# An antibody Fv against a Sungbacteria SLT domain

A helical arginine, next to an aspartate and within reach of both antibody chains, marked this site. The target was a transglycosylase SLT domain-containing protein from Candidatus Sungbacteria, possibly a single domain of it. All structures and changes in binding were predicted by computation, and none was confirmed by measurement.

Target sequence: MDVKEFAERTAREAGLRPDLIQNLIRCESEWKLDAKGDNGASYGILQFKAPTFALFSKKYGLEDLEIENPYHQIELASLMIRDGYIIHWKNCGKKLGLIK

Starting Fv: VH: QVQLQQSGAELVKPGASVKLSCKASGYTRYIPPSYWVKQRPGQGLEWIGEIDPRDGETNFNEKFKSKATLTVDKSSSTAYMQLSSLTSEDSAVYYCTRTLTFRYWGQGTLVTVSA VL: DIQMTQSPASLSVSVGETVTITCRASENIGNQLAWYQQKQGKSPQLLVYAVLLLPDGVPSRFSGSGSGTQYSLKINSLQSEDFGSYYCQHVDDDLSTFGGGTKLEIK

Modelled complex:
Amino acid sequence: MDVKEFAERTAREAGLRPDLIQNLIRCESEWKLDAKGDNGASYGILQFKAPTFALFSKKYGLEDLEIENPYHQIELASLMIRDGYIIHWKNCGKKLGLIK
Amino acid sequence: QVQLQQSGAELVKPGASVKLSCKASGYTRYIPPSYWVKQRPGQGLEWIGEIDPRDGETNFNEKFKSKATLTVDKSSSTAYMQLSSLTSEDSAVYYCTRTLTFRYWGQGTLVTVSA
Amino acid sequence: DIQMTQSPASLSVSVGETVTITCRASENIGNQLAWYQQKQGKSPQLLVYAVLLLPDGVPSRFSGSGSGTQYSLKINSLQSEDFGSYYCQHVDDDLSTFGGGTKLEIK
């Protein structure tokens, strides 16, 4: 399944606006699957930090998720955003009007 | 798609106990905690407590700690709330919900405590 | 415990008007704020989460705002299906707290 299509479907399944995750990905990485930011501290399509990824993977009982997998980043982000943890994407969240 | 089906209305006498159920369907990987909410006729919403289906860990509003008992049956995806020592103050609609932001709500179970 | 003070308790308005409902938290809640709509005889439904975000299917005439301790729900161009009760909630992993509610009635 195409990554763009997966982001839309995953957003719908979490009850988010269908383009929310796609817009966030575009802002964070321009869809680059191996993007590195913050001198290597942020990784991948949604620019996760490893400690944050591990913390929320454990919170949701999804400890088999891998930060290098873009589908896993989309999956985890959808749960975090559904639950109001959009602050972990503060800069792009503000640019997109998702955060004040 | 997630659906929450609650058990039917209860008409019970003071001093009795009642056990309400909430069956979830449509979840795949993540099974969120169950939450319970009370609403008395013409009144607002009160948060009762939560139970994590993975380990049975609970949190309660202190007001309800001696009134409510929460359990889960993992194999049937069903959460239960038992209300004990019923009084007229317990007459209410009781909702189950799922996810931290209460995205999914059951239809509610009316409990009427009548002498 | 965090106390959520919601105002007004009730409001009489006509279709087409713009309505604002406010919710004040007793301390900073870090934008962990949701709004629910409850129509007569029905379950509550999530209307807004994380202050600003609308679930899929919620009309754009609904909007949330605020930060810190002060939050608002705005309904532009009120429709007949919008009458009912509205509740704010401090969303928390350990203990959530609802506001007292606002009943929105036809004038």

Numbering runs sequentially along each chain, so that arginine is target R82. Each trial was compared with the reference, the best design up to that point.

## Trial 1: heavy-chain R54→K / light-chain D93→E

Heavy-chain R54 (CDR-H2) hydrogen-bonded to the target K59 backbone and lay against G61. Light-chain D93 (CDR-L3) formed a salt bridge with target K59 and a hydrogen bond with Y85.

Per the model, R54→K/D93→E probably raised affinity greatly, and it became the reference. Both residues kept their partners, while light-chain N31 gained a hydrogen bond to the target G84 backbone. Glutamate's longer reach may have eased the fit, but neither edit was isolated.

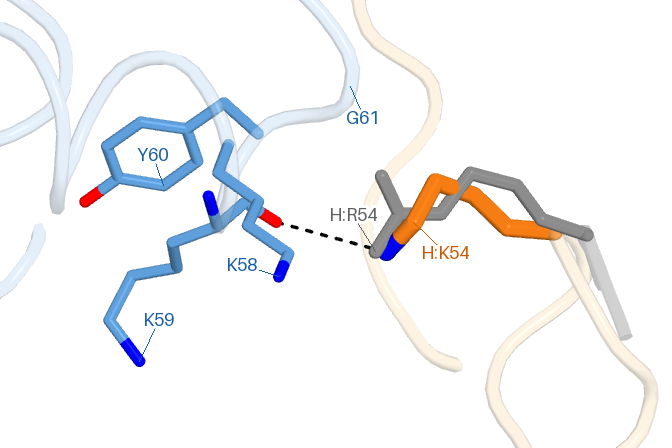
Heavy-chain R54→K near target K59 and G61, with the old side chain gray, the new one orange and target residues blue. These views use one predicted model apiece and draw its polar contacts as dashes; the text counts only contacts that most of the models share.

## Trial 2: heavy-chain K54→Q / light-chain L53→F

Heavy-chain K54 bonded to the target K59 backbone, and light-chain L53 (CDR-L2) rested on target I86 and L98.

With K54→Q/L53→F in place, the binder was predicted to fall far below the reference. The model could not place it reliably. Either the lost charge or the bulkier ring could have been responsible.

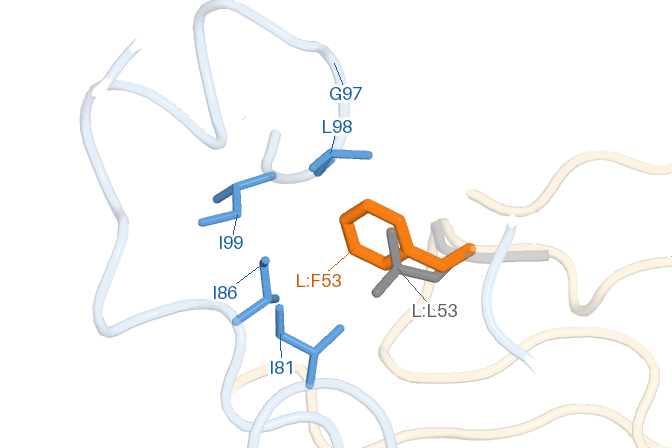
Light-chain L53→F, overlaid on the earlier pose, near target I86 and L98.

## Trial 3: light-chain L52→V

Light-chain L52 (CDR-L2) lay across target L98, I99 and K100.

What L52→V produced was much weaker predicted binding. Valine kept target L98 and K100 but lost I99, and the hydrogen bonds from heavy-chain K54 and light-chain N31 disappeared. The shorter side chain probably underfilled this hydrophobic patch and let the Fv shift.

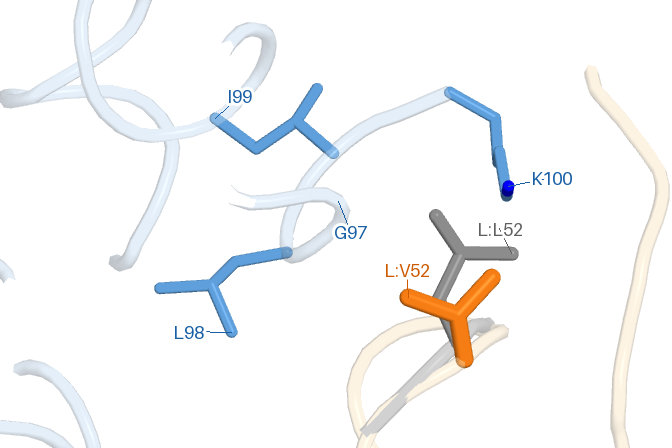
Light-chain L52→V beside target L98, I99 and K100.

## Trial 4: heavy-chain R103→H

Heavy-chain R103 (CDR-H3) lay against target R82 and hydrogen-bonded to the backbones of G15 and R82.

R103→H outperformed the reference in the prediction and replaced it. Histidine stayed against target R82 without those bonds. Heavy-chain Y30 lost touch with R82, and backbone-directed bonds from heavy-chain K54 and light-chain V58 also went. These losses did not explain the gain, but a mostly neutral ring may have relieved repulsion between the arginines.

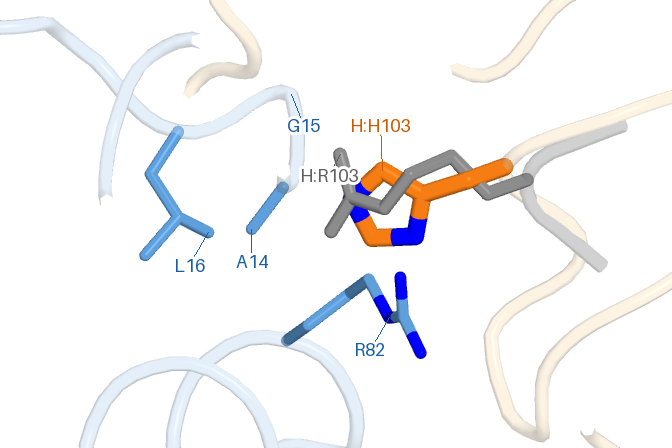
Heavy-chain R103→H near target G15 and R82.

## Trial 5: heavy-chain L100→N / light-chain Y49→R / light-chain P55→S

Heavy-chain L100 (CDR-H3) touched target D83 and shared a backbone hydrogen bond with it. Light-chain Y49, a framework residue, leaned on target R82, and light-chain P55 (CDR-L2) grazed G15 and R17.

Once L100→N/Y49→R/P55→S was made, predicted recognition deteriorated sharply, and no dependable pose emerged. Positive charge beside target R82 was a plausible cause, though not separated from the other edits.

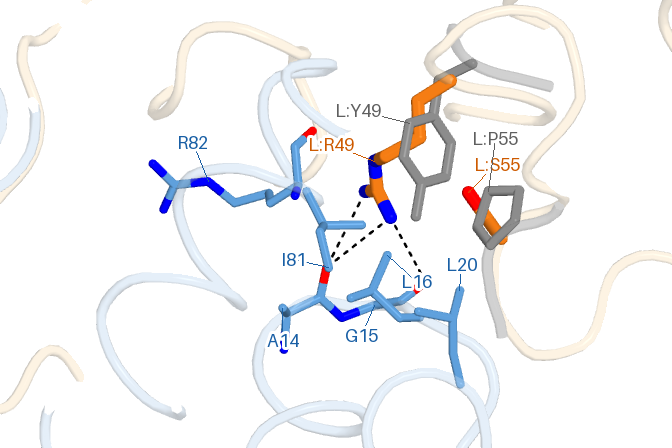
Light-chain Y49→R/P55→S near target G15 and R82.

## Trial 6: heavy-chain Y30→F / heavy-chain Y104→V / light-chain E93→S

Heavy-chain Y30 (CDR-H1) sat on target Y60 and L79, while heavy-chain Y104 (CDR-H3) skimmed E13, A14 and R82. Light-chain E93 engaged target K59 and Y85.

According to the model, Y30→F/Y104→V/E93→S probably lowered affinity greatly. The binding position became uncertain. Serine could not supply the salt bridge to target K59, although the tyrosine losses may also have mattered.

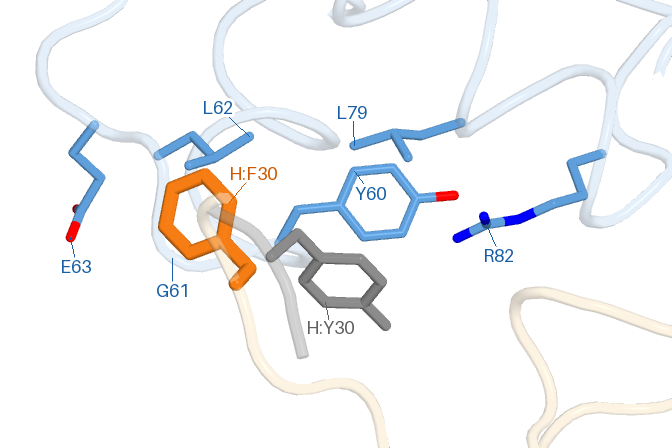
Heavy-chain Y30→F, overlaid on the earlier pose, near target Y60 and L79.

## Trial 7: light-chain L53→F

Light-chain L53 still touched target I86 and L98, and this time was edited alone.

With L53→F, the binder appeared in the model to trail the reference badly and had no trustworthy pose. The patch probably suited a branched aliphatic side chain better than a rigid ring. This edit could thus have accounted for trial 2, leaving heavy-chain K54→Q unresolved.

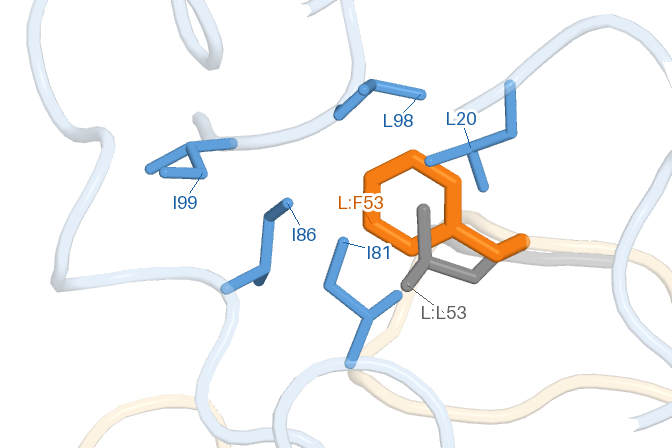
Light-chain L53→F, overlaid on the earlier pose, among target I81, I86 and L98.

## Trial 8: heavy-chain Y30→W / heavy-chain K54→N / light-chain E93→Q

Heavy-chain Y30 contacted target Y60 and L79, and heavy-chain K54 now only brushed K58, K59 and G61. Light-chain E93 paired with target K59 and Y85.

Y30→W/K54→N/E93→Q yielded much weaker predicted binding, with no settled placement. Glutamine preserved glutamate's length without its charge, and tryptophan added bulk. Either might have disrupted the fit.

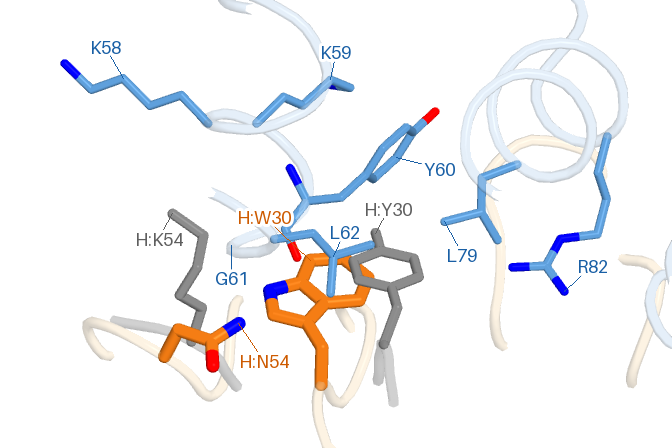
Heavy-chain Y30→W/K54→N, overlaid on the earlier pose, near target K59, Y60 and L79.

## Trial 9: heavy-chain R29→L / T99→K / Y104→K

Heavy-chain R29 (CDR-H1) formed salt bridges with target D64 and E75 and touched L62. In CDR-H3, T99 contacted target R82, while Y104 lay at the interface's edge.

Against the reference, R29→L/T99→K/Y104→K stood far lower in the prediction, and its pose was unresolved. The set removed a positive charge from an acidic patch and added lysines near target R82, both plausible penalties.

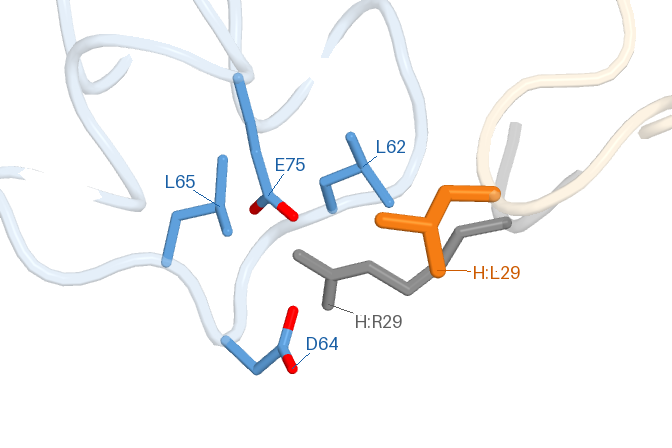
Heavy-chain R29→L, overlaid on the earlier pose, near target L62, D64 and E75.

## Trial 10: heavy-chain I31→L / K54→R / L100→I

Heavy-chain I31 (CDR-H1) had no lasting target contact, K54 grazed the region around target K59, and L100 touched and bonded to target D83.

After I31→L/K54→R/L100→I, recognition was expected to deteriorate. Heavy-chain L31 stayed clear, while R54 bonded to the target K59 and Y60 backbones. Light-chain L54 and V58 picked up contacts with target R17. Heavy-chain I100 still touched target D83 but lost the hydrogen bond. Branching nearer the backbone may have disturbed CDR-H3 enough to outweigh the added contacts.

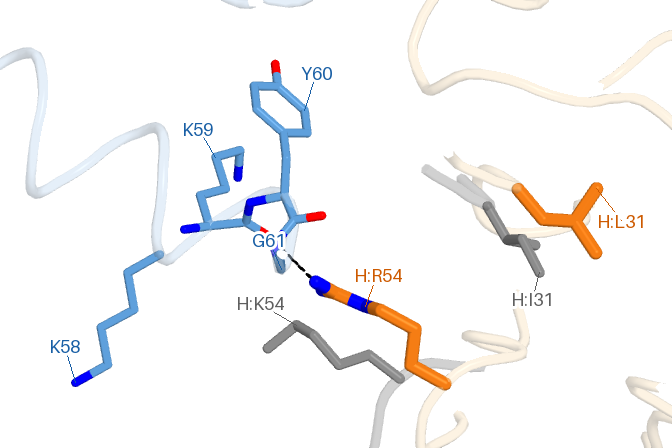
Heavy-chain K54→R/I31→L, with target K59, Y60 and G61.

## Trial 11: heavy-chain Y30→F / heavy-chain T101→I / light-chain L53→G

Heavy-chain Y30 met target Y60 and L79. Heavy-chain T101 (CDR-H3) bonded to the target R82 backbone and touched D83, and light-chain L53 covered target I86 and L98.

Per the model, Y30→F/T101→I/L53→G probably cut affinity steeply, leaving no credible arrangement. Glycine would have vacated the hydrophobic patch, and the other edits removed hydroxyls. Their shares could not be separated.

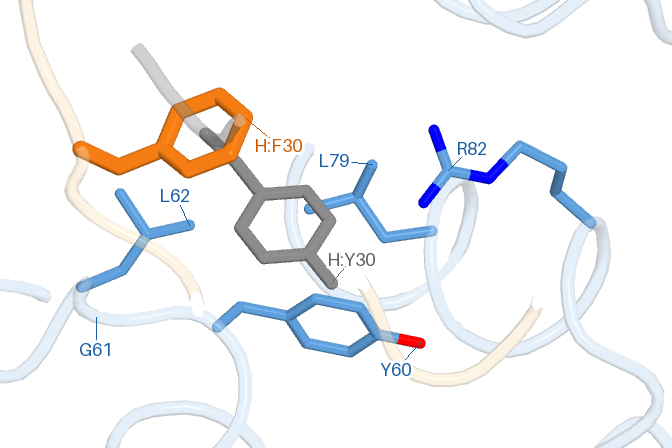
Heavy-chain Y30→F near target Y60, L79 and R82.

## Trial 12: heavy-chain I31→V

Heavy-chain I31 made no persistent contact with the target.

With I31→V, the binder appeared to roughly match the reference in predicted binding, and the edit was not kept. Valine also stayed off the target, which probably explained the indifference.

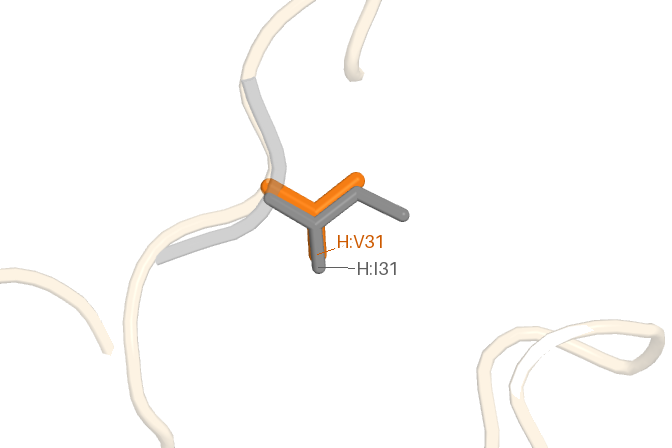
Heavy-chain I31→V, with no target residue close enough to draw.

## Trial 13: heavy-chain T99→E / heavy-chain Y104→Q / light-chain D56→W

Heavy-chain T99 rested on target R82, which heavy-chain Y104 only grazed. Light-chain D56 (CDR-L2) touched target P18 and made a backbone-to-backbone hydrogen bond with G15.

What T99→E/Y104→Q/D56→W produced was tighter predicted binding, and it became the reference. Heavy-chain E99 formed a salt bridge with target R82, despite the like-charged D83 nearby, and heavy-chain Q104 made no steady contact. Light-chain W56 kept the backbone bond and spread over target L16, R17 and P18. Heavy-chain T101 moved its bond from the target R82 backbone to that of D83, and light-chain Y49 reached target G84. Charge pairing and broader packing both plausibly helped, but neither was isolated.

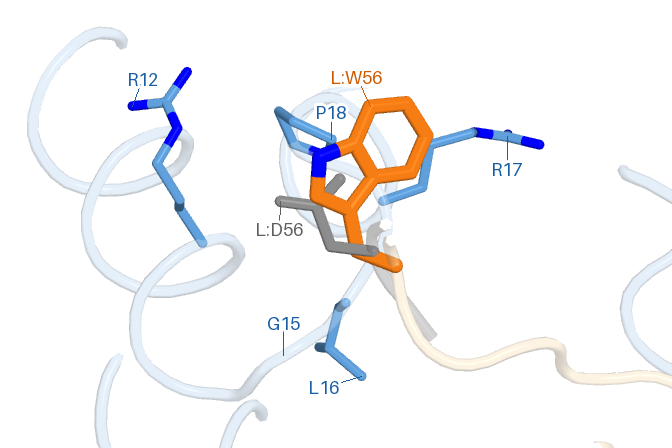
Light-chain D56→W beside target G15, L16, R17 and P18.

## Trial 14: heavy-chain E99→L / light-chain N31→S

Heavy-chain E99 paired with target R82, and light-chain N31 (CDR-L1) bonded to the target G84 backbone.

E99→L/N31→S was computed to underperform the reference by a wide margin and could not be positioned with confidence. Leucine could not form the salt bridge, and serine may have been too short to reach target G84.

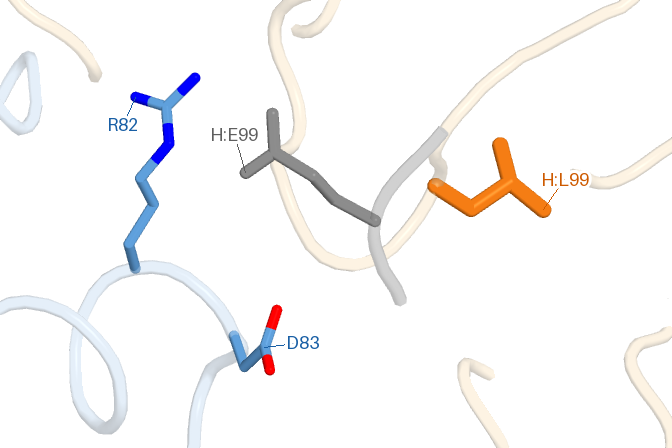
Heavy-chain E99→L, overlaid on the earlier pose, near target R82 and D83.

## Trial 15: heavy-chain L100→H / light-chain P55→T / light-chain W56→F

Heavy-chain L100 contacted target D83 and Y85. Light-chain P55 brushed target G15, and light-chain W56 bonded to that residue while covering L16 through P18.

With L100→H/P55→T/W56→F made, predicted recognition worsened greatly. Heavy-chain H100 lost target Y85, and heavy-chain T101 lost its bond to D83. Light-chain T55 still grazed target G15, while F56 kept the backbone bond and lay on G15, L16 and P18 but no longer R17. Poorer packing in either loop could have been responsible.

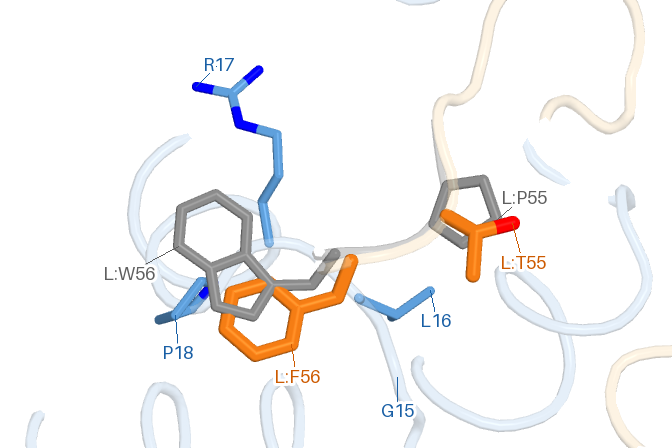
Light-chain W56→F/P55→T near target G15, L16, R17 and P18.

## The resulting design

The trial 13 design was the best overall, predicted to bind far better than the start and with a confidently modelled interface. It carried heavy-chain R54→K/T99→E/R103→H/Y104→Q and light-chain D56→W/D93→E.

Final Fv: VH: QVQLQQSGAELVKPGASVKLSCKASGYTRYIPPSYWVKQRPGQGLEWIGEIDPKDGETNFNEKFKSKATLTVDKSSSTAYMQLSSLTSEDSAVYYCTRELTFHQWGQGTLVTVSA VL: DIQMTQSPASLSVSVGETVTITCRASENIGNQLAWYQQKQGKSPQLLVYAVLLLPWGVPSRFSGSGSGTQYSLKINSLQSEDFGSYYCQHVDEDLSTFGGGTKLEIK

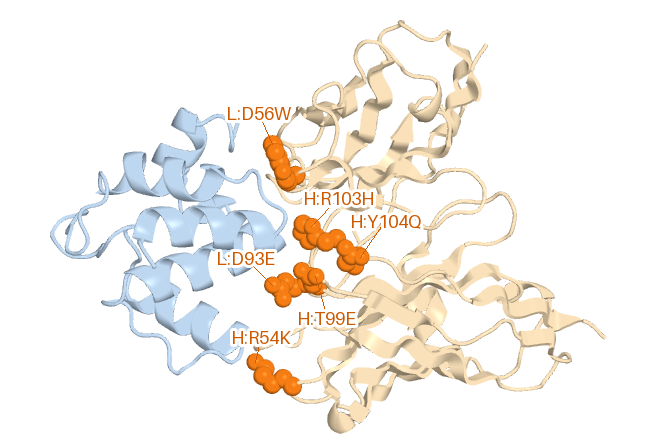
The final complex, with the target pale blue, the binder pale orange and side chains that differ from the start as orange spheres.

## What this target wants

Around target R82 and D83, the predictions favored histidine over arginine at heavy-chain 103, and the best design surrounded it with heavy-chain E99, L100 and T101 and light-chain Y49. Every set that added positive charge near R82 fared poorly.

On the target's I86, L98 and I99 patch, they favored leucine at light-chain 52 and 53. Single edits gave the clearest warnings here, against valine at 52 and phenylalanine at 53.

The remaining preferences rested on grouped edits and were less certain. They were an acid at light-chain 93 for target K59 and Y85, arginine at heavy-chain 29 for target D64 and E75, and tyrosine at heavy-chain 30 for target Y60. The predictions also leaned toward asparagine at light-chain 31 for target G84 and a broad aromatic at light-chain 56 for target L16 through P18. Overall, they favored matched charges and closely fitting side chains, and argued against giving up either for extra hydrogen bonds.